Client: The target is the NifB/NifX family molybdenum-iron cluster-binding protein from Sporomusaceae: MARKVAIASSDGVFINQHFGRAQQFQIYALDAQLQKFVLEEVRQTQGICSQQQHQPSLLSEKVAALSDCQMVLASRIGPGAADALLERGIEPYVVADFIEDALEKIAVFWQRQRRFFS

The starting nanobody is: QVQLQESGGGLVQAGGSLRLSCTASGRTSIIVDMGWFRQAPGKEREFVATVNLIFGSTDYADSVKGRFTISRDNAKNTVYLQMNSLKPEDTAVYYCAARGPGRSGSLGGYQYWGQGTQVTVSS

The two are predicted to dock like this:
């Protein structure tokens, strides 16, 4: 399976959305031969408003919708969401950067780790 | 598998500065972030600062913002804590810590710890 990164972005350029409020995620998959990320889809998810943040089933469903991804990048991720992501094997990172730059950093990091996960 | 070695602690007057260093060795490619925690006598260990080793982003405890700066040198597997405008309340043992993937970013998620270095700020 190609390794995937979910990015909380409203414009497809900058990582500018809170995890819980994001209604869409840019799903990038690493093409192992090219060593470059390719946008695979823009995935729709339910936004969780502030009154709903204490409802664990809504958070669990949002996290499950991203369960094919190894990482989630958002401008903010609350501690409950971070824990839920980690429980599903999804690494949460708070990043405010251009998508392209963040993905390059991930590609370098995953290249460095290949012998531990292959 | 990962070993952390702190240095740079000592005795300093209030208002002074110190720079702590922490060098990681062993299987360092698995580290996703590194940081500093501190423990004063009779108190619980508390978060001070972290730096993410993938993206370079930093985070600080409110009590140290504007006075402390965390930085990294990936080529040397080293993080630094520059501590300026030190106060007696900063007196503590400072621990370097590192976290691998799949672990919480909270205190309990840090699986690698140094031995600690004493920082003492006299009034």
């Amino acid at each position: 399976m190609a390794r995937k990164v979910a990015i909380a972005s409203s414009d497809g350029v900058f990582i500018n959305q809170h995890f819980g409020r994001a209604q869409q995620f840019q799903i990038y998959a690493l093409d192992a031969q090219l060593q470059k990320f390719v946008l695979e889809e823009v995935r729709q998810t339910q936004g969780i408003c502030s009154q709903q943040q204490h409802q664990p089933s809504l958070l669990s469903e949002k996290v499950a919708a991203l369960s094919d991804c190894q990482m989630v990048l958002a401008s903010r991720i609350g501690p409950g969401a971070a824990d839920a992501l980690l429980e599903r094997g999804i690494e949460p990172y708070v990043v405010a950067d251009f998508i392209e730059d963040a993905l390059e950093k991930i590609a370098v990091f995953w290249q460095r780790q290949r012998r531990f996960f292959s | 598998q990962v070993q952390l070695q702190e240095s740079g602690g000592g005795l300093v007057q209030a208002g002074g500065s110190l720079r702590l260093s922490c060098t990681a060795s062993g299987r360092t490619s698995i580290i996703v972030d590194m940081g500093w925690f501190r423990q004063a006598p009779g108190k619980e260990r508390e978060f001070v600062a972290t730096v993410n080793l993938i993206f370079g982003s930093t985070d600080y405890a409110d009590s140290v913002k504007g006075r402390f700066t965390i930085s990294r040198d990936n080529a040397k597997n080293t993080v630094y804590l520059q501590m300026n405008s030190l106060k007696p309340e900063d007196t503590a043992v400072y621990y370097c810590a590192a976290r691998g993937p799949g672990r919480s970013g909270s205190l309990g998620g840090y699986q690698y710890w140094g031995q600690g270095t004493q920082v003492t700020v006299s009034s």

Consultant: Every structure here is modelled, and every binding effect is predicted from those models rather than measured.

Client: Numbering sequentially along each chain, the first mutant has phenylalanine in place of the binder's Val32 and leucine in place of Phe55. Val32 touches target Phe109; Phe55 nestles among target Leu73, Tyr93, Val95, Ala102, Lys105 and Ile106. Is it a stronger binder?

Consultant: No, it's predicted to be far weaker, with no dependable binding geometry. Either size change could spoil the hydrophobic fit.

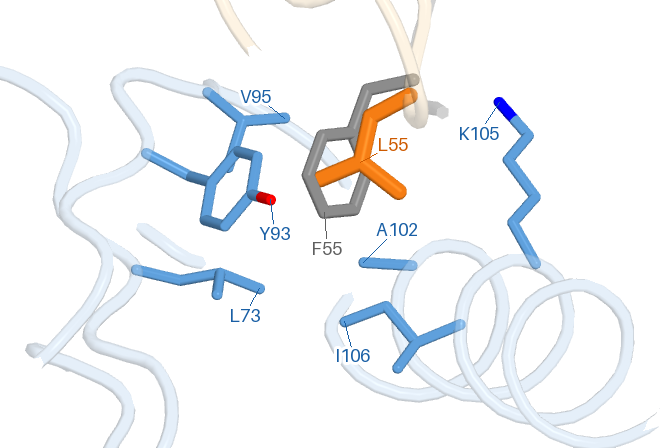
Leucine in place of Phe55 near target Tyr93 and Ile106, with old side chains gray, new orange and target residues blue. In every panel, a dashed line is a polar contact in that particular model; the text goes by what most predictions agree on, which may be fewer bonds.

Client: Take alanine in place of Ile30, which grazes target Gln113, and glycine in place of Phe55. Is this poorer than the incumbent, still our starting design?

Consultant: Yes, far poorer in the predictions, and its placement is uncertain. Glycine presumably leaves the ring's hydrophobic site empty.

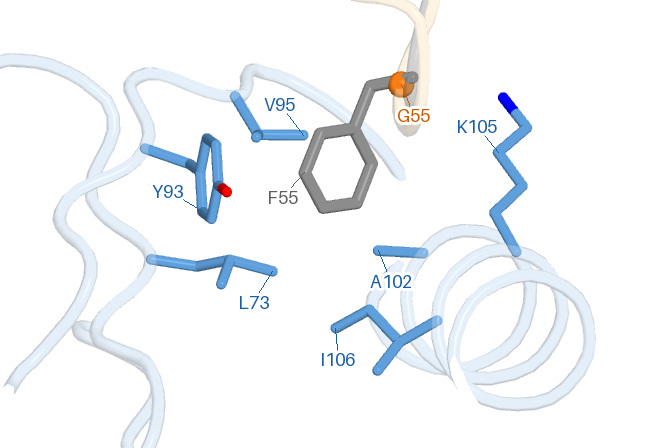
Glycine in place of Phe55, overlaid on the earlier pose near target Leu73 and Val95.

Client: Do alanine in place of Ile30, threonine in place of Ile54 and isoleucine in place of Phe55 help or harm? Ile54, in CDR2, contacts target Tyr93, Lys105, Ile106 and Phe109.

Consultant: They greatly harm predicted binding, and no convincing complex emerges. Adding polarity and removing a ring probably both suit this greasy patch badly.

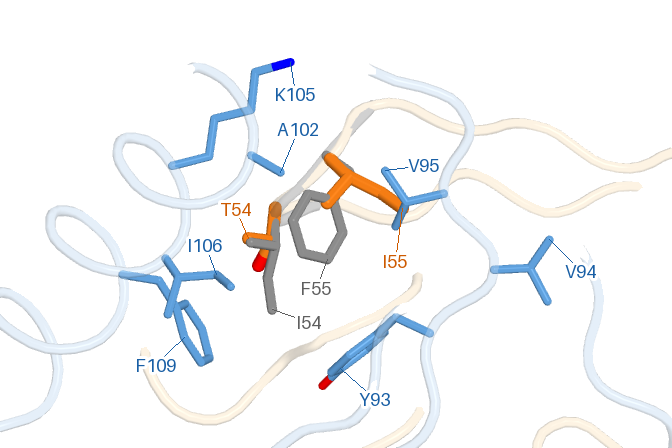
Threonine and isoleucine in place of Ile54 and Phe55, overlaid on the earlier pose near target Tyr93.

Client: CDR3's Pro101 rests against target Glu91, while Arg103 brushes target Leu86 and Glu91. Is binding stronger with glycine in place of Pro101 and leucine in place of both Phe55 and Arg103?

Consultant: No, it's computed to be much weaker, without a reliable pose. Leucine may not replace a flat ring, and glycine may loosen CDR3.

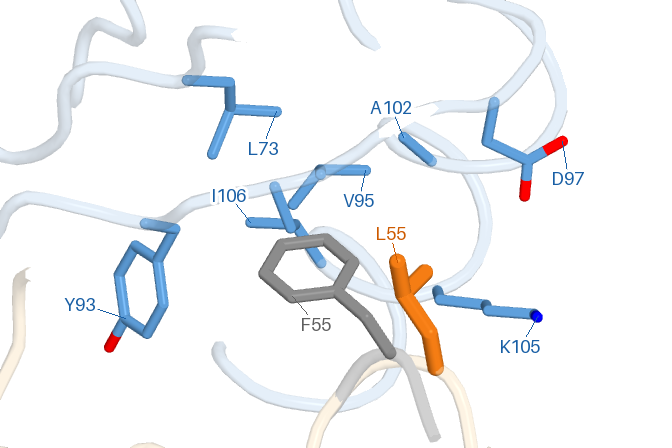
Leucine in place of Phe55 near target Tyr93 and Val95.

Client: Is the binder poorer with glutamine in place of Ile30 and tyrosine in place of Phe55?

Consultant: Yes, much poorer as modelled, with its position unresolved. Tyrosine's hydroxyl may be costly to bury, though glutamine could contribute.

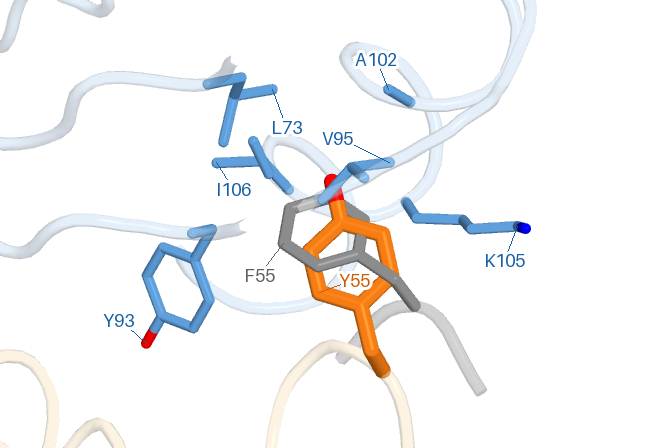
Tyrosine in place of Phe55 near target Leu73 and Ile106.

Client: Tell me plainly whether leucine in place of Ile54, with lysine in place of Arg103, helps or harms.

Consultant: It harms predicted binding severely. Both mutations are conservative, and there are no trustworthy contacts to explain the loss.

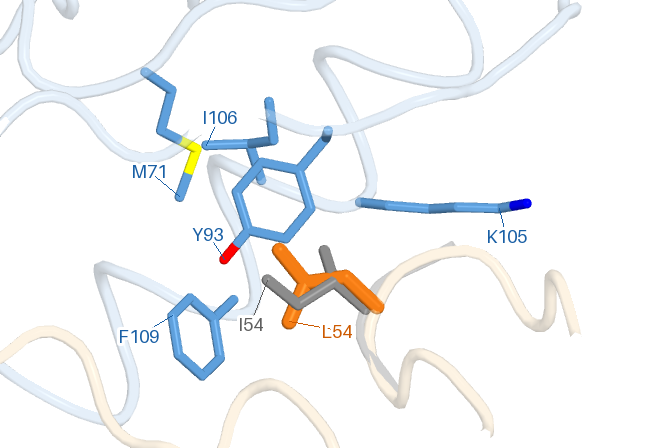
Leucine in place of Ile54 near target Tyr93 and Phe109.

Client: Binder Ile31 skims target Phe109 and Arg112. Do valine in place of Ile31, glycine in place of Ile54 and tyrosine in place of Phe55 strengthen binding?

Consultant: No, expected binding is far weaker, with no settled arrangement. Disturbing both hydrophobic CDR2 contacts is the likely cause.

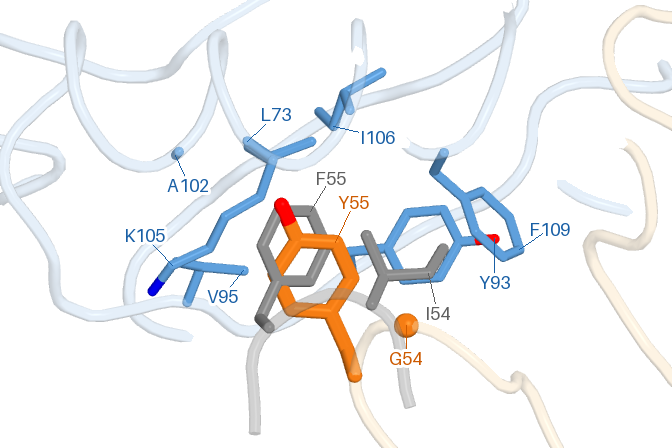
Glycine and tyrosine in place of Ile54 and Phe55 near target Tyr93 and Ile106.

Client: Consider tryptophan in place of Asn52, which just reaches target Tyr93, and tyrosine in place of Pro101. Is that a poorer binder?

Consultant: Yes, far poorer by prediction, and it can't be placed reliably. Two bulky rings may crowd the interface.

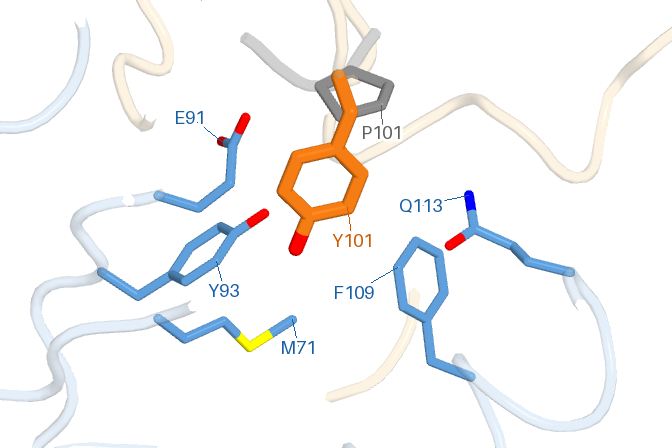
Tyrosine in place of Pro101, overlaid on the earlier pose near target Glu91 and Tyr93.

Client: Do tyrosine in place of Ile30 and leucine in place of Ile54 help or harm?

Consultant: They harm modelled binding. Yet Tyr30 reaches target Phe117, Leu54 adds target Met71 to isoleucine's partners, and Asn52 settles against target Tyr93. The contacts don't explain the decline.

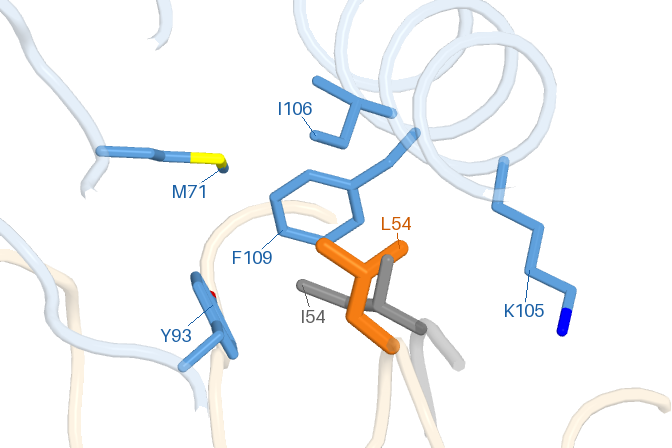
Leucine in place of Ile54 near target Met71 and Phe109.

Client: Next come aspartate in place of Asn52, glycine in place of Pro101 and serine in place of Gly105, which has no lasting target contact. Is this mutant stronger?

Consultant: No, it's predicted weaker. Asp52 and Ser105 hold nothing steadily, Gly101 only grazes target Glu91, and binder Ser29 loses its packing against target Arg112. Losing proline's rigidity may matter.

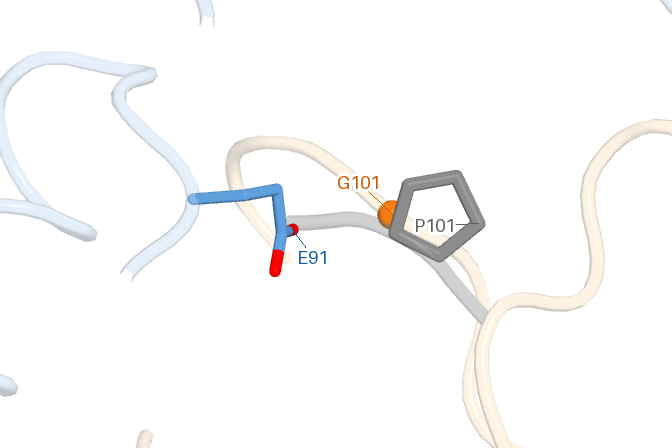
Glycine in place of Pro101 near target Glu91.

Client: Binder Ser57 brushes target Val94, while Leu107, like Gly105, lacks a steady partner. Is binding poorer with asparagine in place of Ser57, arginine in place of Gly105 and glutamate in place of Leu107?

Consultant: No, it's predicted better, and this becomes the incumbent. Asn57 hydrogen-bonds to target Val94's backbone. Arg105 lies against target Leu86 and Pro92, forms a salt bridge with Glu91 and hydrogen-bonds to Pro92's backbone. Glu107 stays unengaged, so the polar links to the target's strand probably explain the gain.

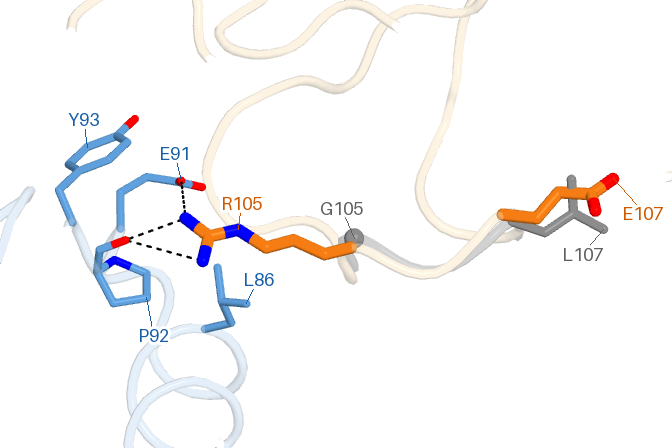
Arginine and glutamate in place of Gly105 and Leu107 near target Glu91 and Pro92, with the old binder overlaid.

Client: In this incumbent, Arg27 leans on target Phe117, and Gly102's backbone hydrogen-bonds to target Glu91. Do alanine in place of Arg27 and aspartate in place of Gly102 help or harm?

Consultant: They sharply harm computed binding. Neither keeps a stable contact, and binder Arg105 loses its salt bridge. Aspartate may be repelled by Glu91.

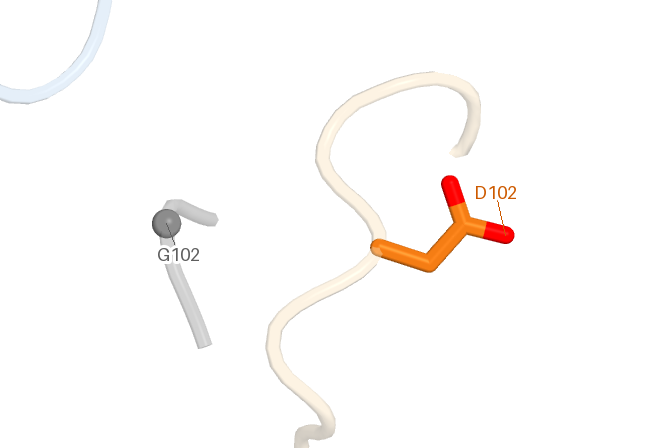
Aspartate in place of Gly102, with the old binder overlaid and no target residue near enough to draw.

Client: Is it stronger with lysine in place of Arg27 and tyrosine in place of Ser29, which touches target Gln113 and makes a backbone hydrogen bond to it?

Consultant: No, it's expected to bind about as well, so the incumbent stays. Tyr29 keeps those contacts and adds target Phe116 and Phe117, perhaps offsetting Lys27's disengagement.

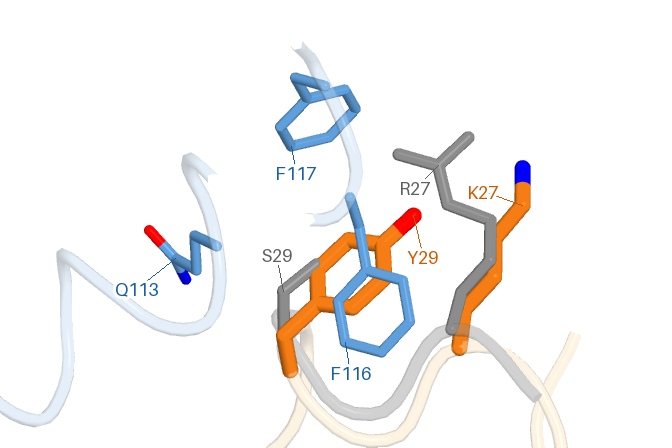
Lysine and tyrosine in place of Arg27 and Ser29 near target Gln113 and Phe117.

Client: Is it poorer with glutamate in place of Ser29 and aspartate in place of Asn52, which now rests against target Tyr93?

Consultant: No, predicted binding improves, and both carry forward. Each keeps its predecessor's contacts, while Ile54 gains target Met71 and Pro101 loosens from target Glu91. The cause is unclear, especially as Asp52 also appears in an earlier, weaker mutant.

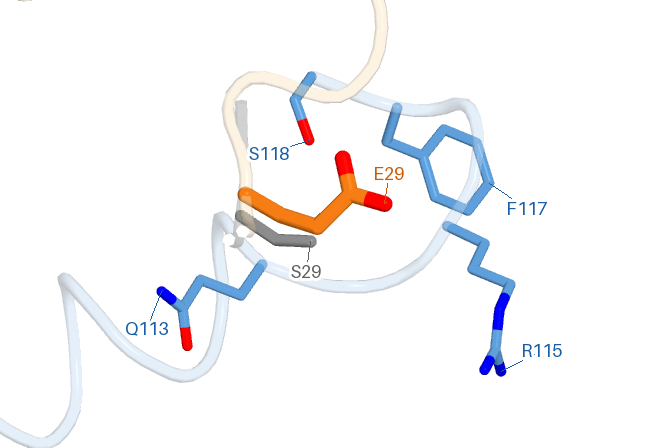
Glutamate in place of Ser29 near target Gln113 and Arg115.

Client: Do lysine in place of Asp52, histidine in place of Asn57 and alanine in place of Gly102 help or harm? Their current target partners are Tyr93, Val94 and Glu91, respectively.

Consultant: They do great harm in the predictions. Lys52 still touches Tyr93 and binder Ala102 meets target Leu86, but the hydrogen bonds from 57 and 102 vanish, and Ile54 and Phe55 shed contacts. The binder probably sits less snugly.

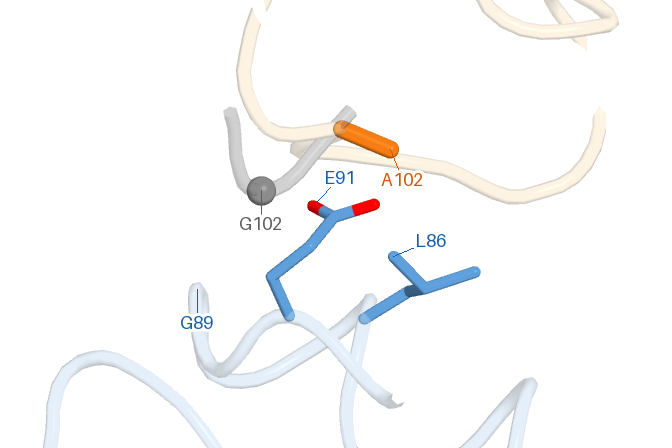
Alanine in place of Gly102 near target Leu86 and Glu91.

Client: Is binding stronger with serine back in place of Glu29 and Asn57, and asparagine in place of Asp52?

Consultant: No, it's modelled as weaker. Positions 29 and 52 keep their partners, but Ser57 loses the bond to target Val94, and Ile54 leaves target Met71. That suggests a role for Asn57 without isolating it.

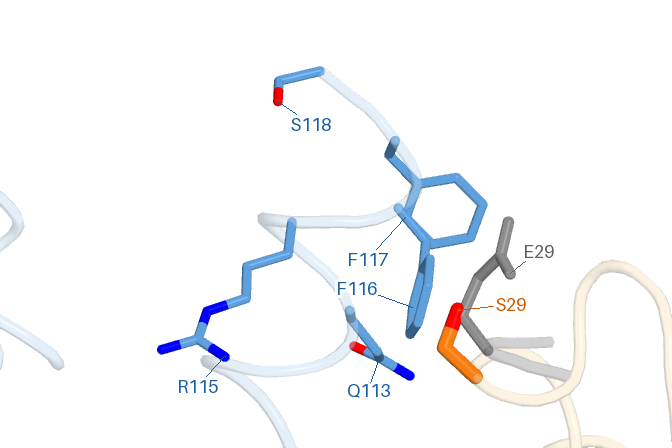
Serine in place of Glu29 near target Gln113 and Arg115.

Client: Binder Ile30 and Gly100 currently lack steady target contacts. Is binding poorer with aspartate in place of Ile30, alanine in place of Gly100 and tyrosine in place of Gly102?

Consultant: No, it's predicted better, making this the incumbent. Tyr102 keeps the backbone bond to target Glu91 and spreads across Gly89, Ile90 and Glu91. Asp30 only skims target Gln113 and Ala100 stays unengaged, so the ring is the likeliest contributor, though unproven.

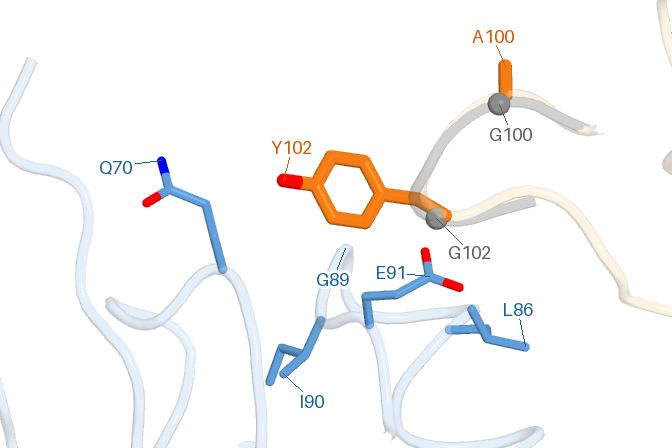
Alanine and tyrosine in place of Gly100 and Gly102 near target Gly89, Ile90 and Glu91.

Client: Does histidine in place of both Pro101, which grazes target Glu91, and Arg105, its salt-bridge partner, help or harm?

Consultant: It harms expected binding badly. His101 contacts Glu91 and hydrogen-bonds to target Gly89's backbone, but His105 disengages and Tyr102 loses its packing. Shorter and mostly neutral, histidine probably can't substitute for arginine.

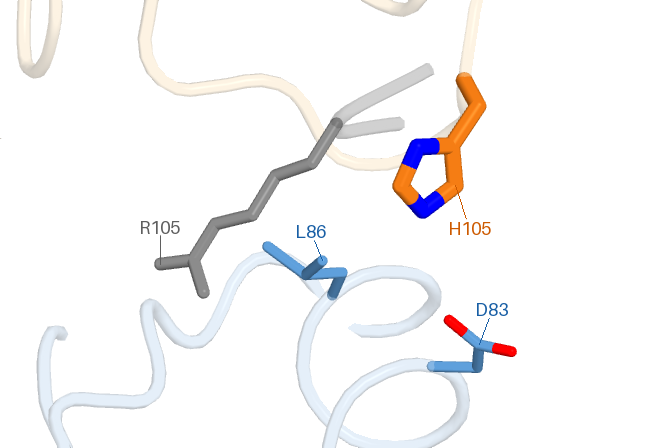
Histidine in place of Arg105 near target Asp83 and Leu86, with the old binder overlaid.

Client: Which design is best overall?

Consultant: The incumbent, carrying Glu29, Asp30, Asp52, Asn57, Ala100, Tyr102, Arg105 and Glu107. Its interface is modelled confidently, and its predicted binding is far better than the start's: QVQLQESGGGLVQAGGSLRLSCTASGRTEDIVDMGWFRQAPGKEREFVATVDLIFGNTDYADSVKGRFTISRDNAKNTVYLQMNSLKPEDTAVYYCAARAPYRSRSEGGYQYWGQGTQVTVSS

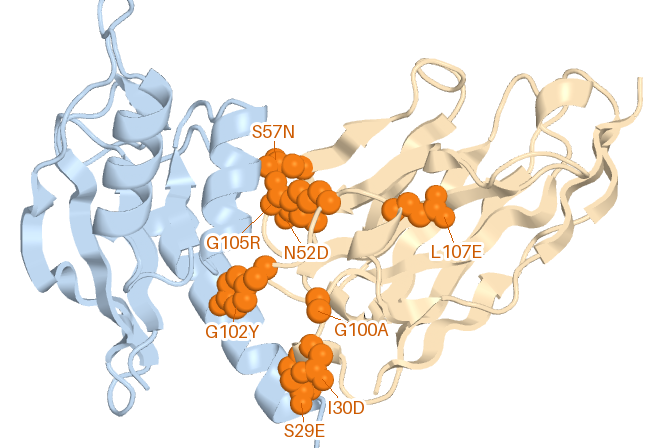
The final complex, with target pale blue, binder pale orange and mutated side chains as orange spheres.

Client: What does this target want from a binder?

Consultant: The predictions favor branched, hydrophobic Ile54 and aromatic Phe55 against the strand and helix surface around target Tyr93 and Ile106. Alongside, they favor Asn57's amide for target Val94's backbone, Tyr102's ring over target Gly89 to Glu91, and long, positive Arg105, which joins binder Arg99 in pairing with Glu91.

They disfavor smaller or more polar residues at 54 and 55, even leucine at 54, aspartate or alanine at 102, and histidine at 105. Every mutant combines mutations, so each single-position preference remains an inference.